Target, a GAF domain-containing protein from Cohnella: MIEQGIREAILAILATLRAELGCDFCAIGLTEAPLLNLRWPVASGQTNERYAGISEKPGRGLSASVLKIGRAMPFSMPELLYSRRLQEYPLLLAEDLRAAYAVPLYFGHSPSGILIAGDRRKRVYRTDERRIVAAAGERIAALLTGLSSAGSM

Starting minibinder: SILTNEELAAKLRDIKRKGETMTLAEINEILKNHDAWVFIKDNDGNYGEYDEDADEDADFIDDDDELVIDAVFFDDDGNVVLFLTIRGQQ

Predicted complex (target, then binder):
């Protein structure tokens, strides 16, 4: 569970990110012990509350593509449909995201979270926009690293 | 004159059925007035989105590269969705 002050700071970063990109939706995902399912504790621009109920198993969807590999990457709904993998991406389905860009959130050496930005229309995330998402991800990871360090004391 | 999305898809499907290729320059020209999705298969066999205006895409493909049409679809808004492979790519 994210401390409320940190949660509010993350939400402010997500809202600023949405404004900077002009995108429809941003969210962070975090793995939750003991099963390490991916949960979505903070979002901005959601059209409903379904994102909050999503629990994604490890080794599927965003967990397999972003967390396990540790790589930032784009997602396109038509490509996921063509490859028959769209059902592995319930967040994209819940918010009708046709395009997205996701980056891993690093706590030390391994990724334990995801920052995703997305649109309900066709969009290509260009190099400078990808850097903006990555920079926001680094800021959020720093906040969460402070939480993890404090919790271990 | 500008093709409708249906006419564009029919033309691309006809090229695919005949086993013909198009150069990247020809793809960009036929799509010029359309808001189409374009995916090109990379060296790992995965499709990545291509955008003529994205600088990072220009490094791996040239205007003269010949492209095989793998599939032609429509998105929910009726835009053409085009899947391509560079001829001779493994």
């Amino acid at each position: 569970m994210i401390e409320q002050g940190i949660r509010e700071a993350i939400l402010a970063i997500l809202a600023t990110l949405r404004a900077e990109l002009g995108c429809d939706f941003c969210a962070i995902g975090l793995t939750e012990a003991p099963l390490l399912n991916l949960r979505w504790p903070v979002a901005s621009g959601q059209t409903n509350e379904r994102y909050a109920g999503i629990s994604e198993k490890p080794g599927r969807g965003l967990s397999a593509s972003v967390l396990k590999i540790g790589r930032a990457m784009p997602f396109s709904m038509p490509e996921l449909l063509y490859s028959r993998r769209l059902q592995e991406y319930p967040l994209l389905l819940a918010e009708d995201l046709r395009a997205a860009y996701a980056v891993p959130l690093y706590f030390g050496h391994s990724p334990s979270g995801i920052l995703i930005a997305g649109d309900r229309r066709k969009r290509v995330y260009r190099t400078d926009e990808r850097r903006i998402v990555a920079a926001a991800g680094e800021r959020i990871a720093a906040l969460l690293t402070g939480l993890s360090s404090a919790g271990s004391m | 004159s500008i093709l409708t999305n249906e006419e564009l898809a029919a033309k691309l499907r006809d090229i695919k059925r005949k086993g013909e290729t198009m150069t990247l320059a020809e793809i960009n020209e036929i799509l010029k007035n359309h808001d189409a999705w374009v995916f090109i298969k990379d060296n790992d066999g995965n499709y990545g989105e291509y955008d003529e205006d994205a600088d990072e895409d220009a490094d791996f493909i040239d205007d003269d590269d010949e492209l095989v049409i793998d599939a032609v679809f429509f998105d929910d808004d009726g835009n053409v969705v085009l899947f391509l492979t560079i001829r001779g790519q493994q």

All structures and effects on binding described here were computed predictions, and none was measured.

## Step 1: Y47E

Y47E, in the binder's second strand, was predicted to be deleterious. It replaced a broad aromatic side chain with a flexible, negatively charged one. Neither the starting design nor the variant could be placed reliably on the target, so no particular contact explained the decline. The starting design remained the parent sequence.

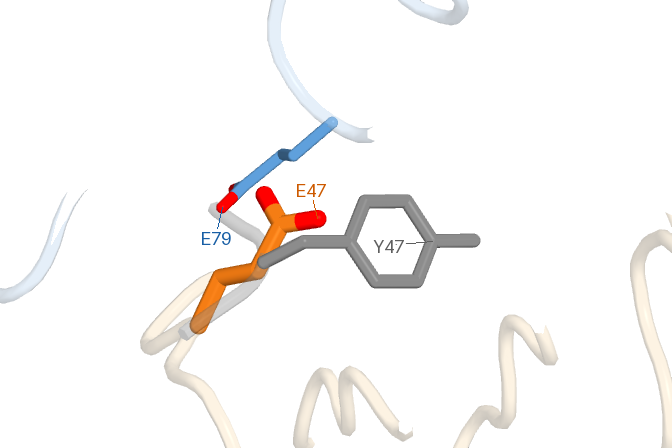
Y47E is shown near target E79, with the old binder laid onto the new pose, the old side chain in gray, the new one in orange and the target residue in blue. Each close-up shows one of several predicted models, with close polar atoms joined by dashes; the text goes by what most predictions agree on, which may be fewer bonds.

## Step 2: D70F+V81L

The calculation disfavored D70F+V81L. The pair exchanged an acid in the binder's third strand for an aromatic ring and enlarged an aliphatic residue in the fourth. The binding mode was uncertain with or without this extra hydrophobic bulk, and the two effects could not be separated. Neither substitution was kept.

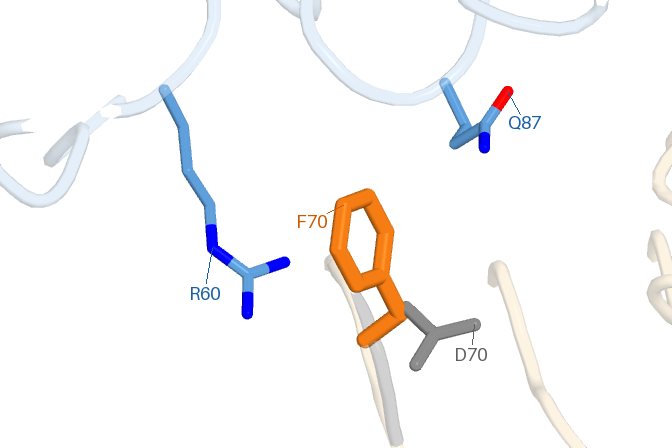
D70F is shown with target R60 and Q87, with the old binder superimposed on the new pose.

## Step 3: K11Y

K11Y was predicted to be neutral. Trading a positive charge for an aromatic ring in the binder's first helix left its position on the target unresolved, and the parent sequence was retained.

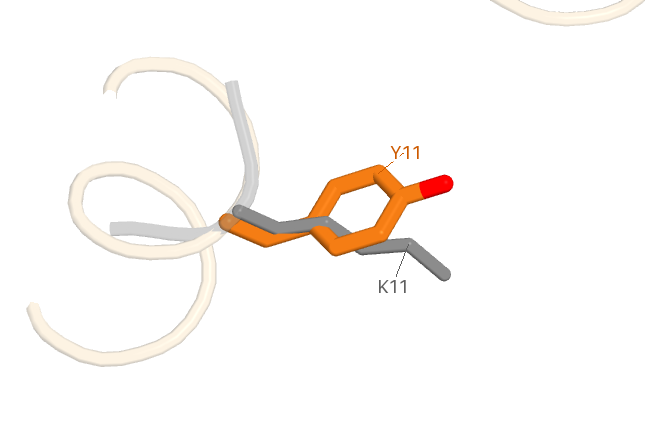
K11Y is shown with no target residue close enough to be drawn.

## Step 4: F39Y

F39Y, in the binder's first strand, was predicted to weaken binding and was discarded. Tyrosine adds only a hydroxyl group, which suggested that this site tolerated extra polarity or length poorly, although no dependable model of either complex was available to confirm this.

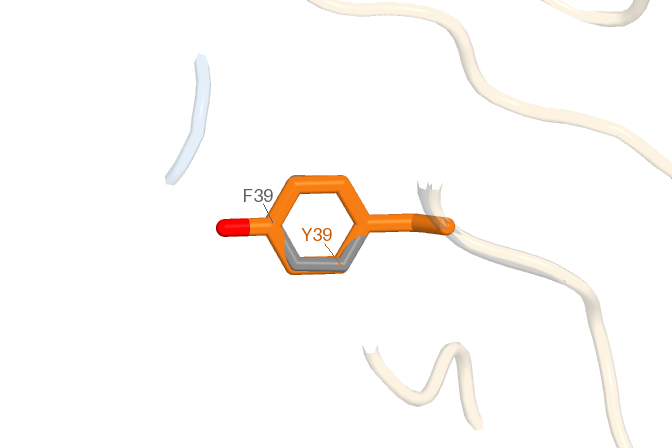
F39Y is shown with the old binder laid onto the new pose and no target residue near enough to draw.

## Step 5: F39N+D76T

The F39N+D76T variant was expected to be a weaker binder than the parent sequence. It replaced the first-strand ring with a small polar amide and removed a negative charge from a binder loop. Like F39Y, it was consistent with a preference for a nonpolar ring at position 39, but D76T could also have contributed, and no contacts could be assigned. The pair was dropped.

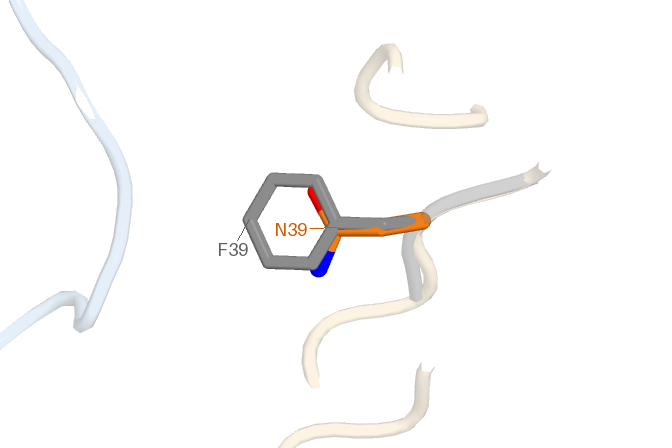
F39N is shown with the old binder overlaid on the new pose and no target residue within drawing distance.

## Step 6: F83V

F83V was predicted to diminish binding. Valine generally suits a strand, so the cost in the binder's fourth strand more plausibly came from losing the large aromatic surface. The orientation of both designs was too uncertain to test that inference, and F83 was retained.

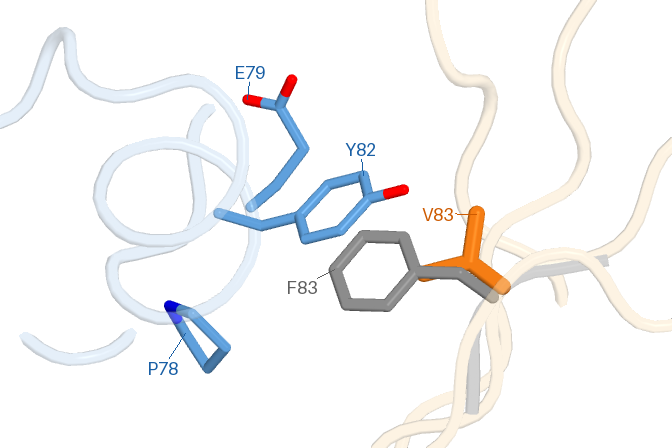
F83V is shown with target P78, E79 and Y82.

## Step 7: E49Q

E49Q, in the binder's second strand, was predicted to strengthen binding greatly. Whereas the parent sequence had no well-defined placement, the variant settled against the target, with Q49 hydrogen bonding to target S76 and packing against target V124.

Glutamine is nearly the same size as glutamate, but it is uncharged and can donate hydrogen bonds as well as accept them. The likely advantage was that an amide could sit between a hydroxyl group and a hydrophobic side chain without the cost of stripping water from a charge. The E49Q variant became the parent sequence.

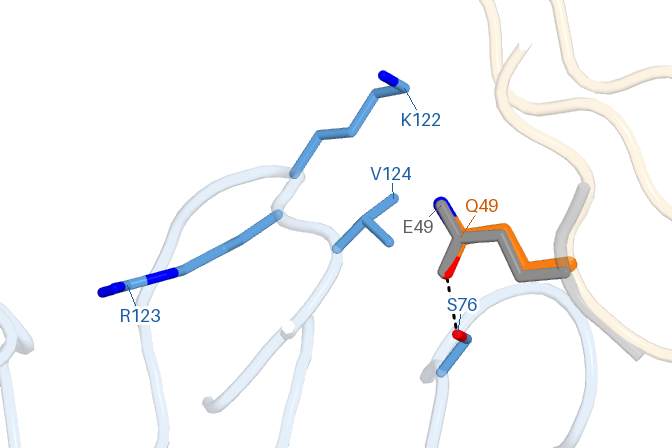
E49Q is shown with target S76, K122, R123 and V124.

## Step 8: A54E+D76K

Two loop substitutions, A54E+D76K, were together predicted to leave binding about unchanged. Binder A54 had only grazed target R126, whereas E54 lay against it and hydrogen bonded to the backbone and side chain of target T127. Binder D76 had made marginal contact with target R98. Its replacement, K76, formed a salt bridge with target D96 but also pressed against R98, bringing two positive charges together.

Elsewhere, the backbone hydrogen bond from binder D53 to target R126 was lost. The gains and losses may have canceled, and the pair was not carried forward.

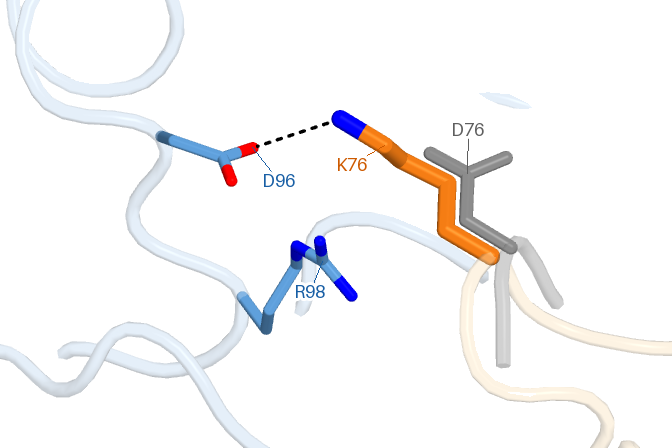
D76K is shown with target D96 and R98.

## Step 9: D70V+D75M

D70V+D75M, which removed two acids from the binder's third strand, was predicted to be beneficial. Position 70 only brushed target Y82, whether as aspartate or valine. Binder D75 had lacked a stable partner, whereas M75 packed against target P78 and R98. In addition, binder A54 came to rest on target V124 and R126, and binder E56 on R126, while the salt bridge between binder D77 and target R98 disappeared.

Methionine is well suited to covering a proline ring and the aliphatic part of an arginine. The contacts therefore pointed toward D75M, but neither substitution was tested alone, so the benefit could be assigned only to the pair. Both entered the parent sequence.

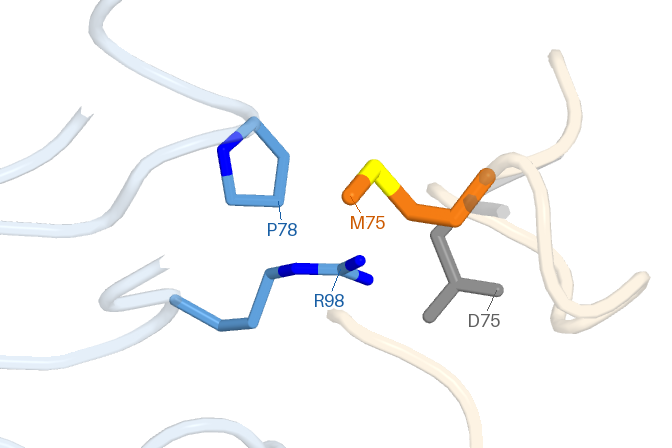
D75M is shown with target P78 and R98.

## Step 10: A54Q+F83D

A54Q+F83D was strongly disfavored by the calculation. In the parent sequence, loop residue A54 had rested on target V124 and R126, and F83 had covered E79 and Y82 of a target helix. The variant no longer had a reliable binding mode and was rejected.

Since F83V had also been disfavored, loss of the ring was a plausible cause, perhaps aggravated by placing an acid near target E79. A contribution from the larger side chain at binder position 54 could not be excluded.

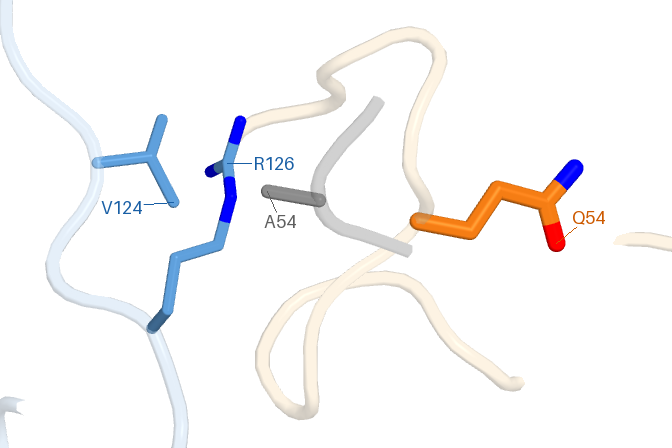
A54Q is shown with target V124 and R126.

## Step 11: W37L

W37L, in the binder's first strand, was predicted to weaken binding severely. The tryptophan had spanned target P78, R98 and K122, and with leucine the binder could not be positioned with any certainty. An indole offers a wide, flat face to proline and to long basic side chains, and leucine was probably too small to bridge them. The parent sequence kept W37.

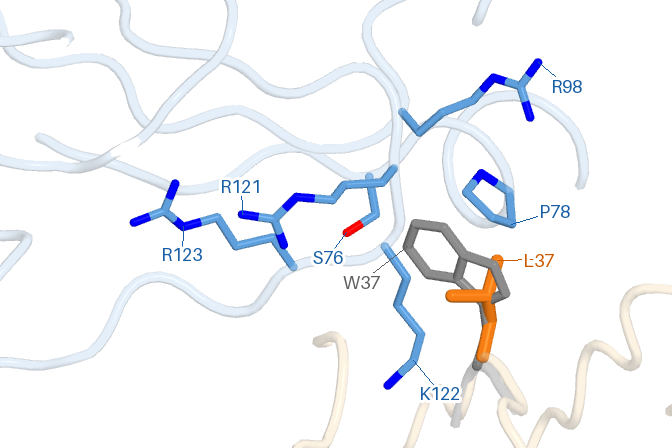
W37L is shown with target S76, P78, R98, R121, K122 and R123, with the variant laid onto the earlier design's pose.

## Step 12: E56D

The calculation neither favored nor disfavored E56D. Binder loop residue E56 had leaned on target R126, whereas the shorter aspartate kept the charge but made no persistent contact. That packing apparently contributed little in this background, and the substitution was not adopted.

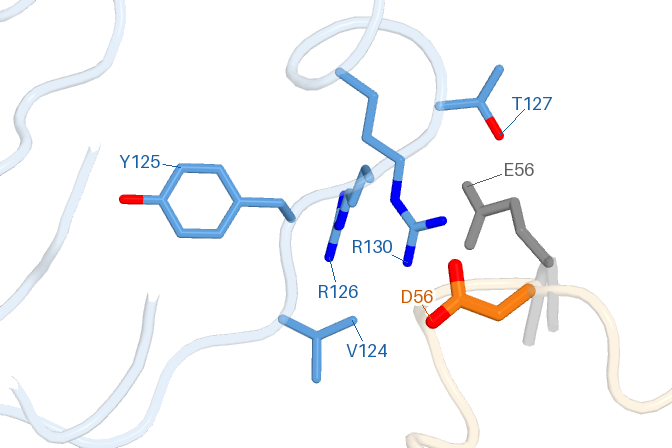
E56D is shown with target V124, Y125, R126, T127 and R130.

## Step 13: W37Y

With W37Y, the design was expected to be a weaker binder. Tyrosine preserved the packing against target P78 and K122 but no longer reached R98. New contacts arose between binder D35 and target K122 and between binder M75 and target M77, and binder D77 regained its salt bridge with target R98, yet these evidently did not compensate.

The penalty was smaller than for leucine, suggesting that a single aromatic ring supplied part of the surface provided by the indole. The parent sequence was unchanged.

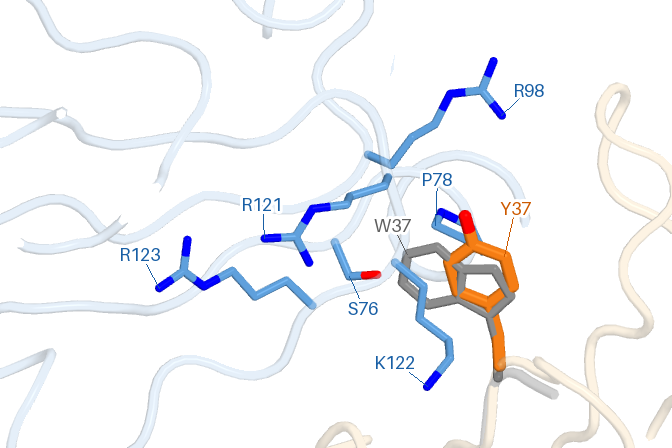
W37Y is shown with target S76, P78, R98, R121, K122 and R123.

## Step 14: F73N

F73N, in the binder's third strand, was predicted to boost binding. F73 had packed against target Y82, which N73 only skimmed, while binder D57 gained a contact with target P74. The local loss of packing did not explain the improvement, although removing a bulky ring may have let the binder seat more favorably elsewhere. F73N was incorporated into the parent sequence.

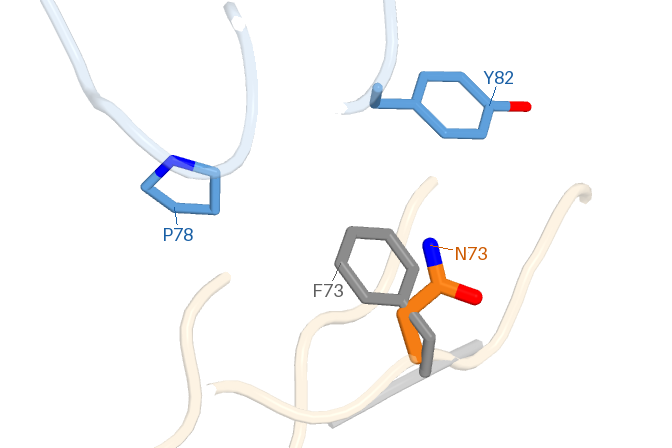
F73N is shown with target P78 and Y82.

## Step 15: D35G+Q49R

D35G+Q49R was predicted to be highly deleterious. Binder loop residue D35 had formed a salt bridge with target K122, and binder Q49 had engaged target S76 and V124. The variant lost its defined placement on the target.

Glycine removed the acidic partner of K122 and may have loosened the loop, while arginine brought bulk and positive charge toward an already basic target segment. Either change could have been responsible, and neither was kept.

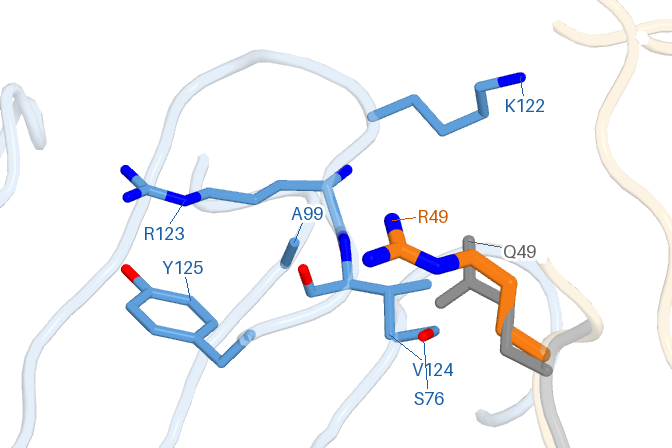
Q49R is shown with target S76, A99, K122, R123, V124 and Y125, with the variant superimposed on the earlier design's pose.

## Final design and target preferences

The best design carried E49Q+D70V+F73N+D75M. It had a confidently modelled interface and was expected to be a far stronger binder than the starting design.

Final sequence: SILTNEELAAKLRDIKRKGETMTLAEINEILKNHDAWVFIKDNDGNYGQYDEDADEDADFIDDDDELVIVAVNFMDDGNVVLFLTIRGQQ

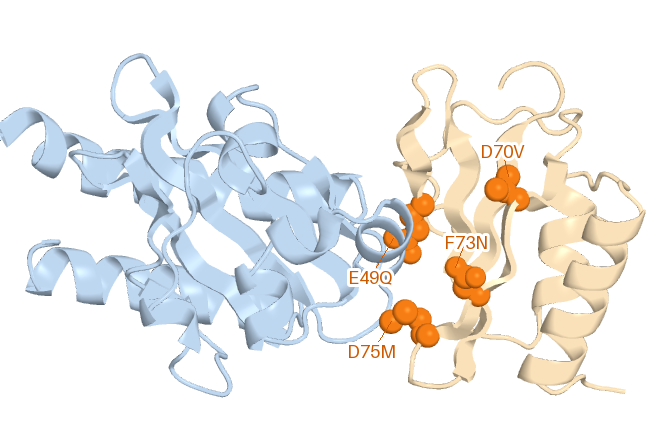
The whole final complex is shown with the target in pale blue, the binder in pale orange and the side chains that differ from the start as orange spheres.

The predictions favored a neutral amide at binder position 49, hydrogen bonded to target S76 and packed against V124. They also favored a nonpolar, largely aromatic surface over the target helix bearing P78, E79 and Y82. In the final model, binder W37 contacted target P78, R98, R121 and K122, binder F39 covered target S76, P78 and E79, and binder Y47 and F83 both lay on target E79 and Y82. Binder M75, favored together with V70, extended this surface alongside V81 and A71.

Around this core, binder acids met target bases, pairing D35 with K122, D57 with R130 and D76 with R98. Their individual value was not isolated, and the variants confined to loop positions 54, 56 and 76 were predicted to be neutral.

Overall, the calculation favored a binder with glutamine at 49, tryptophan at 37, phenylalanine at 39 and 83, tyrosine at 47, nonpolar residues at the 70 and 75 pair, and asparagine over phenylalanine at 73. It argued against a charge at 49, most directly a negative one, and against shrinking the rings at 37, 39, 47 and 83 or making them more polar.